# Editing an antibody against a bacterial acyltransferase

Near the C-terminus of this bacterial acyltransferase, a glutamine sits on a beta strand, its amide able to both donate and accept hydrogen bonds. Valines, lysines and nearby loops fill out the site, and our binder is an antibody Fv. Every structure and binding outcome here is computed, not measured.

Target: MNGALVMAEERIEIGSHCLISWNVGIADSDFHPLAPAQRIIDAHALAPFFKDRPPRPALRTAPVIISDNVWIGMNAIILKGVTIGENSVVAAGAVVTKSVPANVVVAGNPAVVTKQLDAS

Starting antibody: VH: QVQLQQSGPRLVRPSQTLSLTCAISGDSITTRGEAWSWIRQSPSRGLEWLGRTTYFDSVTNDYAVSVKSRITVNPDTSRNQFTLQLNSVTPEDTALYYCARGIYPGVALYFDYWGQGTLVTVSS VL: QSALTQPASVSGSPGQSITISCTGTSSVIAFLDSLSWYQQHPDKAPKVLLYDVNERPSGVSSRFSGSKSGNTASLTISGLQAEDQADYHCSSPTGSSNSVFGGGTKLTVL

Computed backbone of the complex, before any changes:
């Protein structure tokens, strides 16, 4: 795991022959609601010192699938609902917000295709 | 400004090779991160992507699984064009063939410029 | 069996808004955030209307808009005009290197 953080609320699948480098974050959740009023409720629900804390609002989740022979560079972040196609490379420090097809290199925040790989 | 001009025979006999050419003006086939595709259209299958050639630092080709054993897409940088060769054709390969430029705004291509189309008939 | 399913036809009257759906199967569901839409008039090549669900290339009218909910993407044409009568195709990447197209939708302007 090389110091990777994998946070599964629904499902994270990792294929065979993957190389996952240091400080990679993989999460299938938004962790907190985007709506400001719901986020205040979530903060109250998580506060250990408040009496009569409310239940947490529902979280948005979507599965993450890392296909076979994927290489994820150090400090990369893979967000909810992303499938990374086989043989693809996520460059160091990339933030992957959308699913990546097979046989490409993606880089940046948000990650974009910077190379096409030969599948042979 | 970008234009794709197709050429090639419109009638091909079964078992022969279908060959088409797409000439590019207003852009270069070596422009980094652009992909040059062949797409065909038939009443029974609609639009069907066949394959592409992409240049980043070198040429990379990708082909649809359905035709992978029979297809070649070749760039010709000196003539600023690319070709389709589809071997061992059958009447099921009868279609309207397009070339198209694909561009990456992010993680996926969309096809922003298309050739005029070439109707290729495969029959005896 | 197409990985993207579209209705065969839709119709509308001038000035109305209409919506064309494109539903993905399991092989493309994860990739629908990269879905594109194409307009094709008779005897013409397709022309891109939208990419990445709702992004318009330069020169495309704001009457064309896109959305996605669950496994279905939608193209909405507001202020329908006679020249909008055409075939409409959706397209998505897959987990392999392939691009796939829906079967197309014929829009009739009444």
């Amino acid at each position: 795991m090389n110091g990777a953080l994998v946070m599964a609320e629904e499902r994270i699948e990792i294929g065979s022959h993957c190389l996952i480098s240091w400080n990679v974050g993989i999460a299938d959740s938004d962790f907190h609601p985007l709506a400001p009023a719901q986020r205040i409720i979530d903060a109250h629900a998580l506060a250990p010192f408040f009496k009569d804390r409310p239940p947490r609002p529902a979280l948005r989740t979507a599965p993450v699938i890392i296909s076979d022979n994927v290489w994820i560079g150090m400090n990369a972040i893979i967000l909810k609902g992303v499938t990374i196609g086989e043989n693809s490379v996520v460059a160091a420090g990339a933030v992957v917000t959308k699913s990546v097809p097979a046989n490409v290199v993606v880089a940046g925040n948000p990650a974009v295709v910077t190379k096409q790989l030969d599948a042979s | 400004q970008v234009q794709l001009q197709q050429s090639g025979p419109r009638l091909v006999r079964p078992s022969q090779t279908l060959s088409l050419t797409c000439a590019i003006s207003g852009d270069s086939i070596t422009t980094r991160g652009e992909a040059w595709s062949w797409i065909r259209q038939s009443p029974s299958r609609g639009l069907e992507w066949l394959g592409r050639t992409t240049y980043f630092d070198s040429v990379t080709n990708d082909y649809a699984v359905s035709v992978k054993s029979r297809i070649t897409v070749n760039p010709d940088t000196s003539r600023n064009q690319f070709t389709l060769q589809l071997n061992s054709v059958t009447p099921e390969d009868t279609a309207l063939y397009y070339c198209a430029r694909g561009i990456y705004p992010g993680v996926a291509l969309y096809f922003d410029y298309w050739g005029q189309g070439t109707l290729v008939t495969v029959s005896s | 069996q197409s990985a993207l399913t579209q209705p065969a036809s839709v119709s509308g009257s001038p000035g109305q808004s209409i919506t064309i759906s494109c539903t993905g199967t399991s092989s493309v569901i994860a990739f629908l955030d990269s879905l594109s839409w194409y307009q094709q008039h008779p005897d013409k090549a397709p022309k891109v209307l939208l990419y990445d669900v709702n992004e318009r290339p330069s020169g495309v009218s704001s009457r064309f808009s896109g959305s996605k909910s669950g496994n279905t993407a939608s193209l909405t044409i507001s202020g329908l005009q006679a020249e909008d009568q055409a075939d409409y195709h959706c397209s998505s990447p897959t987990g392999s290197s392939n691009s796939v197209f829906g079967g197309g939708t014929k829009l009739t302007v009444l």

Numbering runs sequentially along each chain. At the start, that glutamine, target Gln116, meets heavy Phe56, Thr60, Asp62 and Tyr104, while the light chain contacts the loops carrying target Thr83, Lys98, Ser99 and Ala102. Each variant is compared with the parent sequence, meaning the best design so far.

## Heavy P105L / light S96N

Imagine a variant that differs only by heavy P105L / light S96N. How would its affinity compare?

Result: Predicted affinity is roughly unchanged, so the parent sequence stays. Heavy Pro105 in CDR-H3 grazes target Val112, whereas leucine finds no lasting partner. Light residue 96 brushes target Ala102 either way. Light Ser97 gains a hydrogen bond to that alanine's backbone, perhaps offsetting packing lost by heavy Val107 and light Phe31.

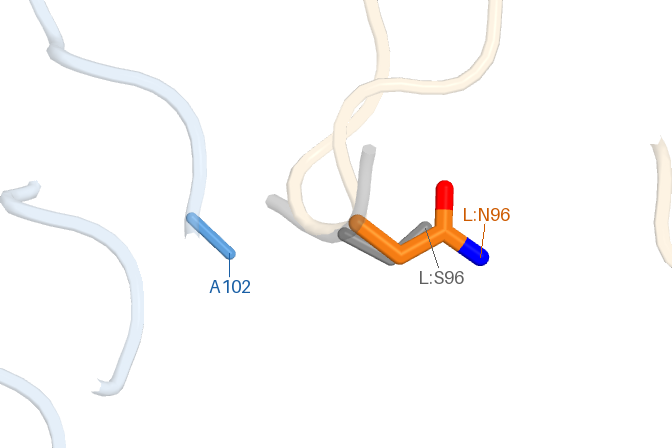
Light S96N beside target Ala102, with the old side chain gray, the new one orange and the target blue. Here and below, any dashes link polar atoms that lie close in one sampled model; the discussion ignores those that don't recur across predictions.

## Heavy V107Q

Would you expect heavy V107Q to loosen the antibody's hold?

Result: Yes, the modelled hold is far looser, and valine stays. Heavy Val107 in CDR-H3 rests against target Lys98, while the glutamine cannot be placed reliably. A polar amide may be a poor substitute beside lysine's hydrocarbon stem.

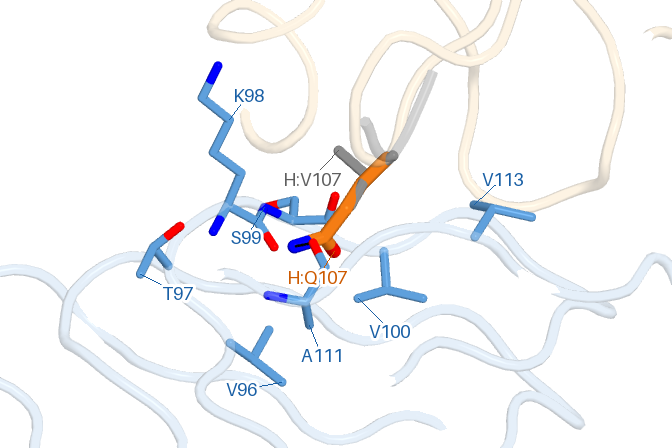
Heavy V107Q among target residues including Lys98, Val100 and Val113.

## Heavy N61R/Y104F

If heavy N61R/Y104F were built, would it beat the parent sequence?

Result: Most likely, according to the prediction, and both edits carry forward. In CDR-H2, heavy Asn61 has no stable contact, but Arg61 uses its backbone to hydrogen bond with target Asp118 and Ala119.

In CDR-H3, heavy Phe104 keeps tyrosine's packing against target Val113 but, lacking the hydroxyl, drops its bond to target Gln116. The glutamine also loses heavy Asp62 and bonds instead with heavy Arg52 and Thr54. This rearrangement may help, though neither edit can be credited alone.

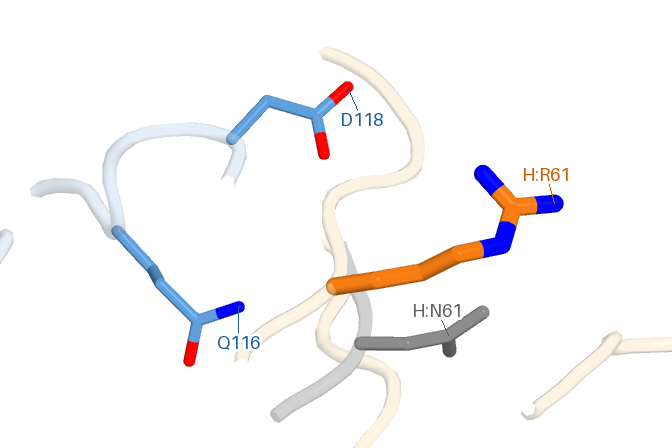
Heavy N61R with target Gln116 and Asp118.

## Heavy P105K/G106A

In what direction, if any, would heavy P105K/G106A move binding?

Result: Predicted binding moves upward, making this the parent sequence. Neither proline nor lysine at heavy 105 holds a target contact, and heavy Ala106 keeps glycine's backbone hydrogen bond to target Val113. The contacts leave the gain unexplained, although the pair could change which shapes CDR-H3 prefers.

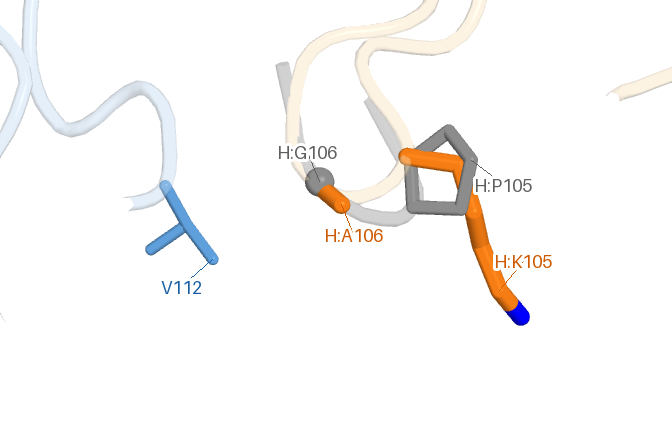
Heavy P105K/G106A near target Val112.

## Heavy D57E

Briefly, what does heavy D57E do to binding?

Result: Essentially no effect is predicted, and the edit is left behind. Heavy Asp57 in CDR-H2 only just reaches target Lys115, while the longer glutamate forms a salt bridge with it. The cost of shedding water and ordering flexible side chains may cancel the attraction.

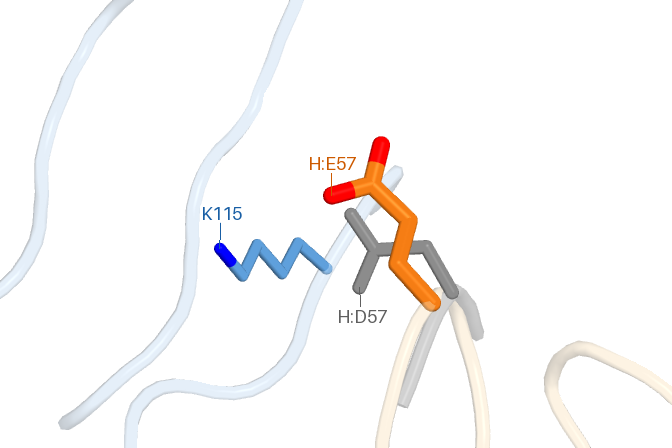
Heavy D57E beside target Lys115.

## Heavy R52L/F56L

Picture the parent sequence with heavy R52L/F56L. Where would its affinity land?

Result: Computed affinity is lower, so neither CDR-H2 edit is kept. Heavy Leu52 still touches target Gln116 but cannot supply arginine's hydrogen bond. Heavy Phe56 lies across target Thr114, Lys115 and Gln116, whereas leucine covers only the lysine. Hydrogen bonds from heavy Arg32, Thr54 and Thr60 to this strand also vanish, and either edit could be responsible.

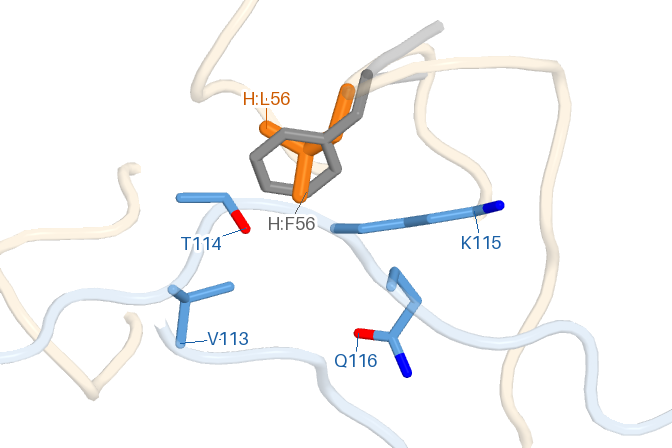
Heavy F56L alongside target Val113 through Gln116.

## Heavy F104L

Would heavy F104L weaken the grip on the target?

Result: Yes, the predicted grip is much weaker, and phenylalanine stays. Leucine still sits against target Val113, though heavy Arg61 loses its backbone bond to target Asp118. That hardly explains so large a drop. Since both tyrosine and phenylalanine are accommodated here, a broad, flat ring may fill the space better.

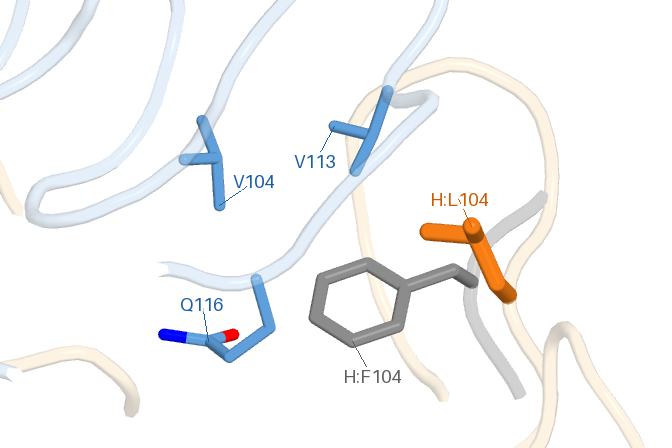
Heavy F104L with target Val104, Val113 and Gln116.

## Heavy V107I / light G95A

Would a variant carrying heavy V107I / light G95A outbind the parent sequence?

Result: Probably not; they are predicted to be even, and the parent sequence stands. Heavy Ile107 trades valine's contact with target Lys98 for target Val100 and Val112, and heavy Ala106 also meets Val112. Light residue 95, now bonded backbone to backbone with target Glu86, keeps that link as alanine. Together, the edits seem to exchange comparable packing arrangements.

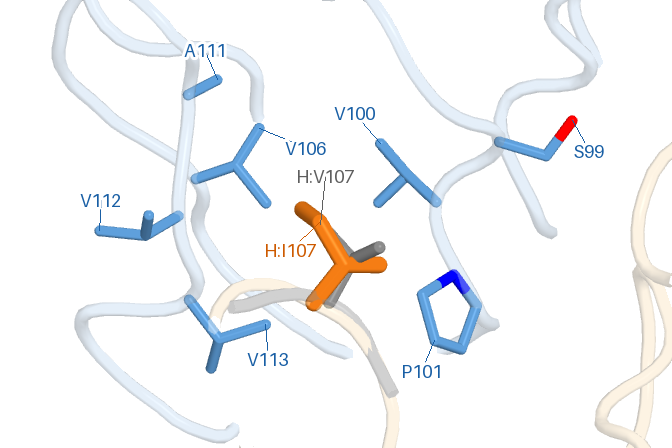
Heavy V107I among target residues including Val100 and Val112.

## Heavy R32F/A106Y

Which way, if at all, would heavy R32F/A106Y shift binding?

Result: Downward in the model, so both edits are dropped. Heavy Arg32 in CDR-H1 hydrogen bonds to the backbone of target Thr114, a residue that phenylalanine merely skims. Heavy Tyr106 retains the backbone bond to target Val113 and adds packing against target Val112. Either ring might be a poor fit despite that extra contact.

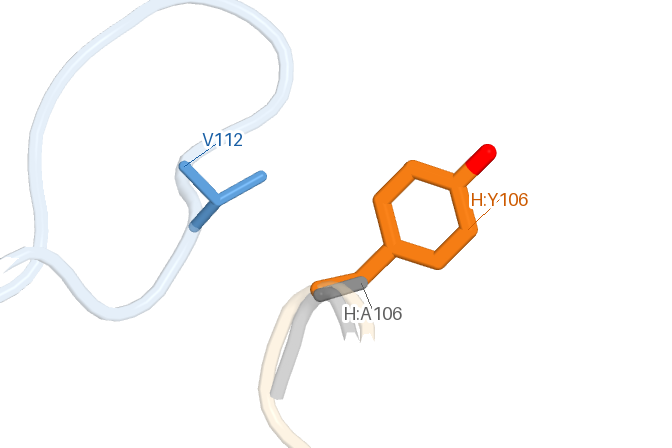
Heavy A106Y beside target Val112.

## Light S96G

In short, how does light S96G affect binding?

Result: It impairs predicted binding, so serine stays. Both residues make only glancing contact with target Glu86 and Ala102, which offers no explanation. Glycine may leave CDR-L3 more flexible and costlier to hold in place.

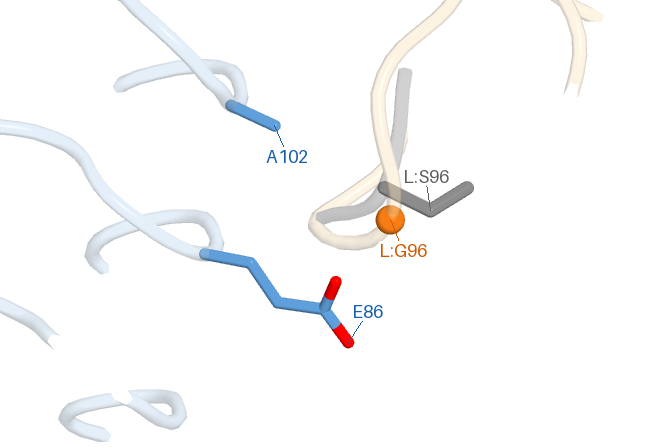
Light S96G near target Glu86 and Ala102.

## Heavy R32N

Suppose the only change is heavy R32N. How would affinity compare?

Result: Expected affinity is lower, and the edit is set aside. Asparagine is much shorter than arginine and loses the bond to target Thr114's backbone. Heavy Thr60 also slips off target Leu117, so the cost need not come from the missing bond.

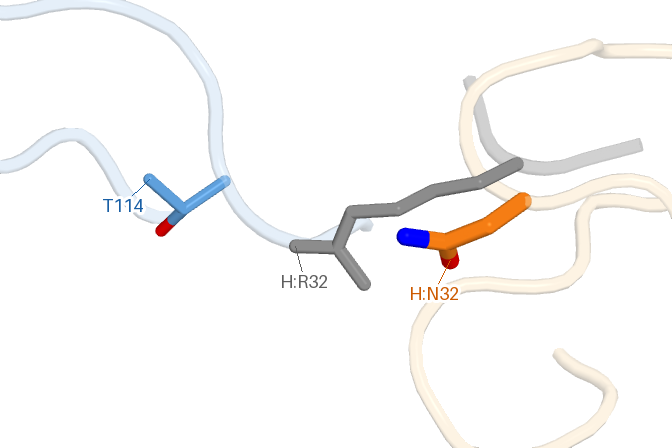
Heavy R32N with target Thr114.

## Light T94L

Should light T94L loosen the antibody's hold?

Result: Yes, the computed hold loosens, and threonine remains. Either side chain at this CDR-L3 position scarcely meets target Pro101 and Ala102. With those contacts unchanged, the cause may lie within the antibody loop.

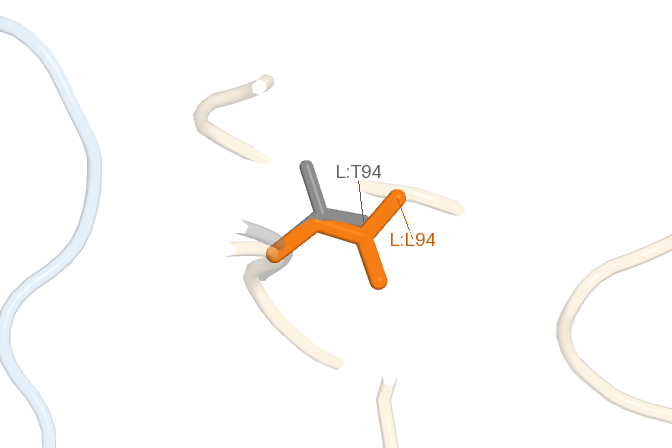
A close-up of light T94L.

## Light F31V

If light F31V were made, would it bind better than the parent sequence?

Result: Probably not; it is predicted to fall far short and is discarded. Light Phe31 in CDR-L1 spans target Thr83, Ser99 and Val100, while valine reaches only Thr83. Heavy Thr60 also loses target Leu117. Light Asp52 gains a salt bridge to target Lys98, apparently too little to replace the ring's coverage.

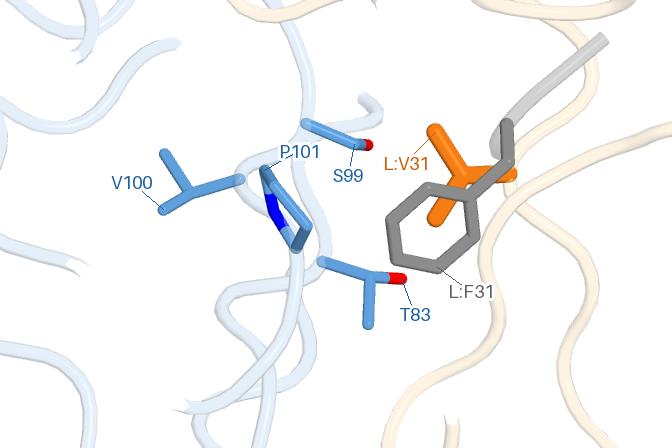
Light F31V with target Thr83, Ser99, Val100 and Pro101.

## Heavy V59L

Where, if anywhere, would heavy V59L take binding?

Result: Upward by prediction, so leucine joins the parent sequence. Heavy Val59 in CDR-H2 grazes target Asp118, leucine has no persistent target contact, and heavy Thr60 stops touching target Leu117. None of this explains the improvement, which might reflect the loop's own shape.

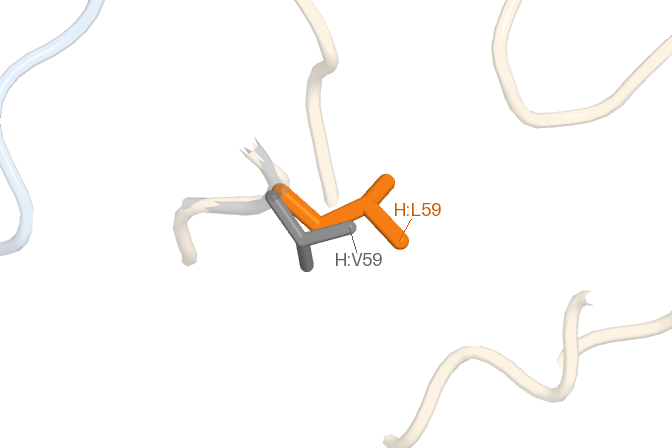
A close-up of heavy V59L.

## Heavy R32T

Simply put, what does heavy R32T mean for binding?

Result: Little change is predicted, and arginine stays. Threonine gives up the bond to target Thr114, and heavy Phe56 loses its packing against target Gln116. Asparagine forfeits the same bond and fares worse, albeit in an earlier parent sequence, so that bond alone seems not to decide the outcome.

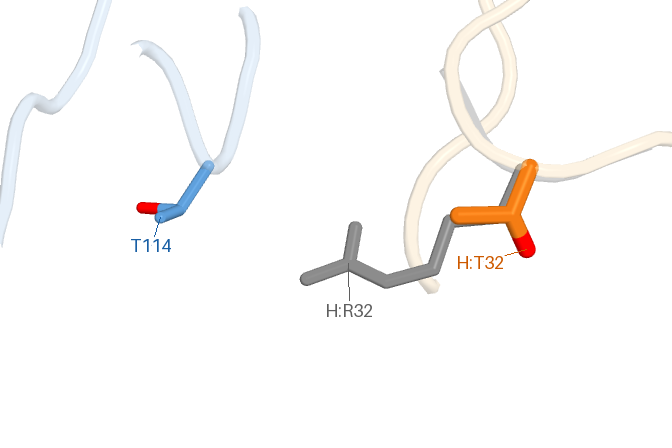
Heavy R32T with target Thr114.

## Light T94A

Imagine changing only light T94A. How would affinity compare?

Result: Modelled affinity is lower, and the edit is not kept. Alanine preserves the faint contact with target Pro101 and Ala102. Since larger and smaller nonpolar replacements both lose ground, threonine's hydroxyl or branched shape may support CDR-L3.

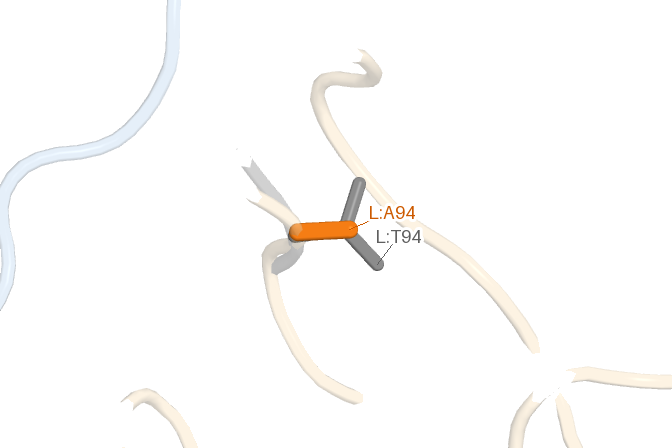
A close-up of light T94A.

## What this target wants from a binder

The best design carries heavy V59L/N61R/Y104F/P105K/G106A. It is predicted to bind far better than the start, with a confidently modelled interface.

Final antibody: VH: QVQLQQSGPRLVRPSQTLSLTCAISGDSITTRGEAWSWIRQSPSRGLEWLGRTTYFDSLTRDYAVSVKSRITVNPDTSRNQFTLQLNSVTPEDTALYYCARGIFKAVALYFDYWGQGTLVTVSS VL: QSALTQPASVSGSPGQSITISCTGTSSVIAFLDSLSWYQQHPDKAPKVLLYDVNERPSGVSSRFSGSKSGNTASLTISGLQAEDQADYHCSSPTGSSNSVFGGGTKLTVL

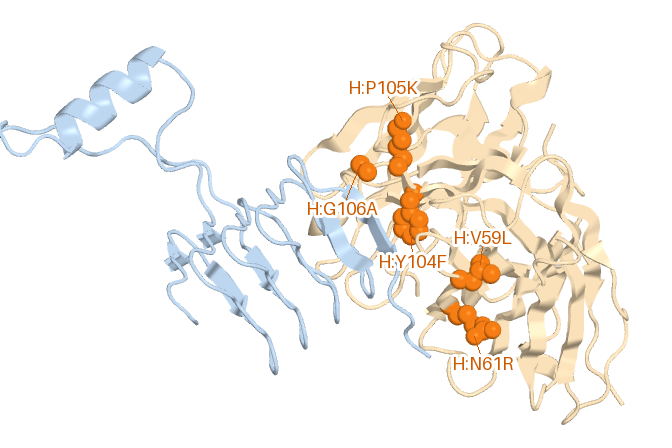
The whole final complex, with the target pale blue, the antibody pale orange and side chains that differ from the start as orange spheres.

The predictions favor aromatic rings at heavy 104, against target Val113, and at light 31, across target Thr83, Ser99 and Val100. Smaller aliphatic replacements are very costly at both. Heavy 107 appears to need a hydrophobic side chain, with valine retained and isoleucine tolerated in a paired edit.

Around target Gln116, the favored arrangement combines hydrogen bonds from heavy Arg52, Thr54 and Thr60 with the ring of heavy Phe56. Backbone bonds extend the interface, joining heavy Arg61 to target Asp118 and Ala119, heavy Ala106 to target Val113, light Ala30 to target Ser99 and light Gly95 to target Glu86.

The predictions also prefer heavy Leu59, light Thr94 and light Ser96, despite little or no target contact. They argue against glutamine at heavy 107, asparagine at heavy 32 and paired leucines at heavy 52 and 56, and against assuming that a new salt bridge will raise predicted affinity.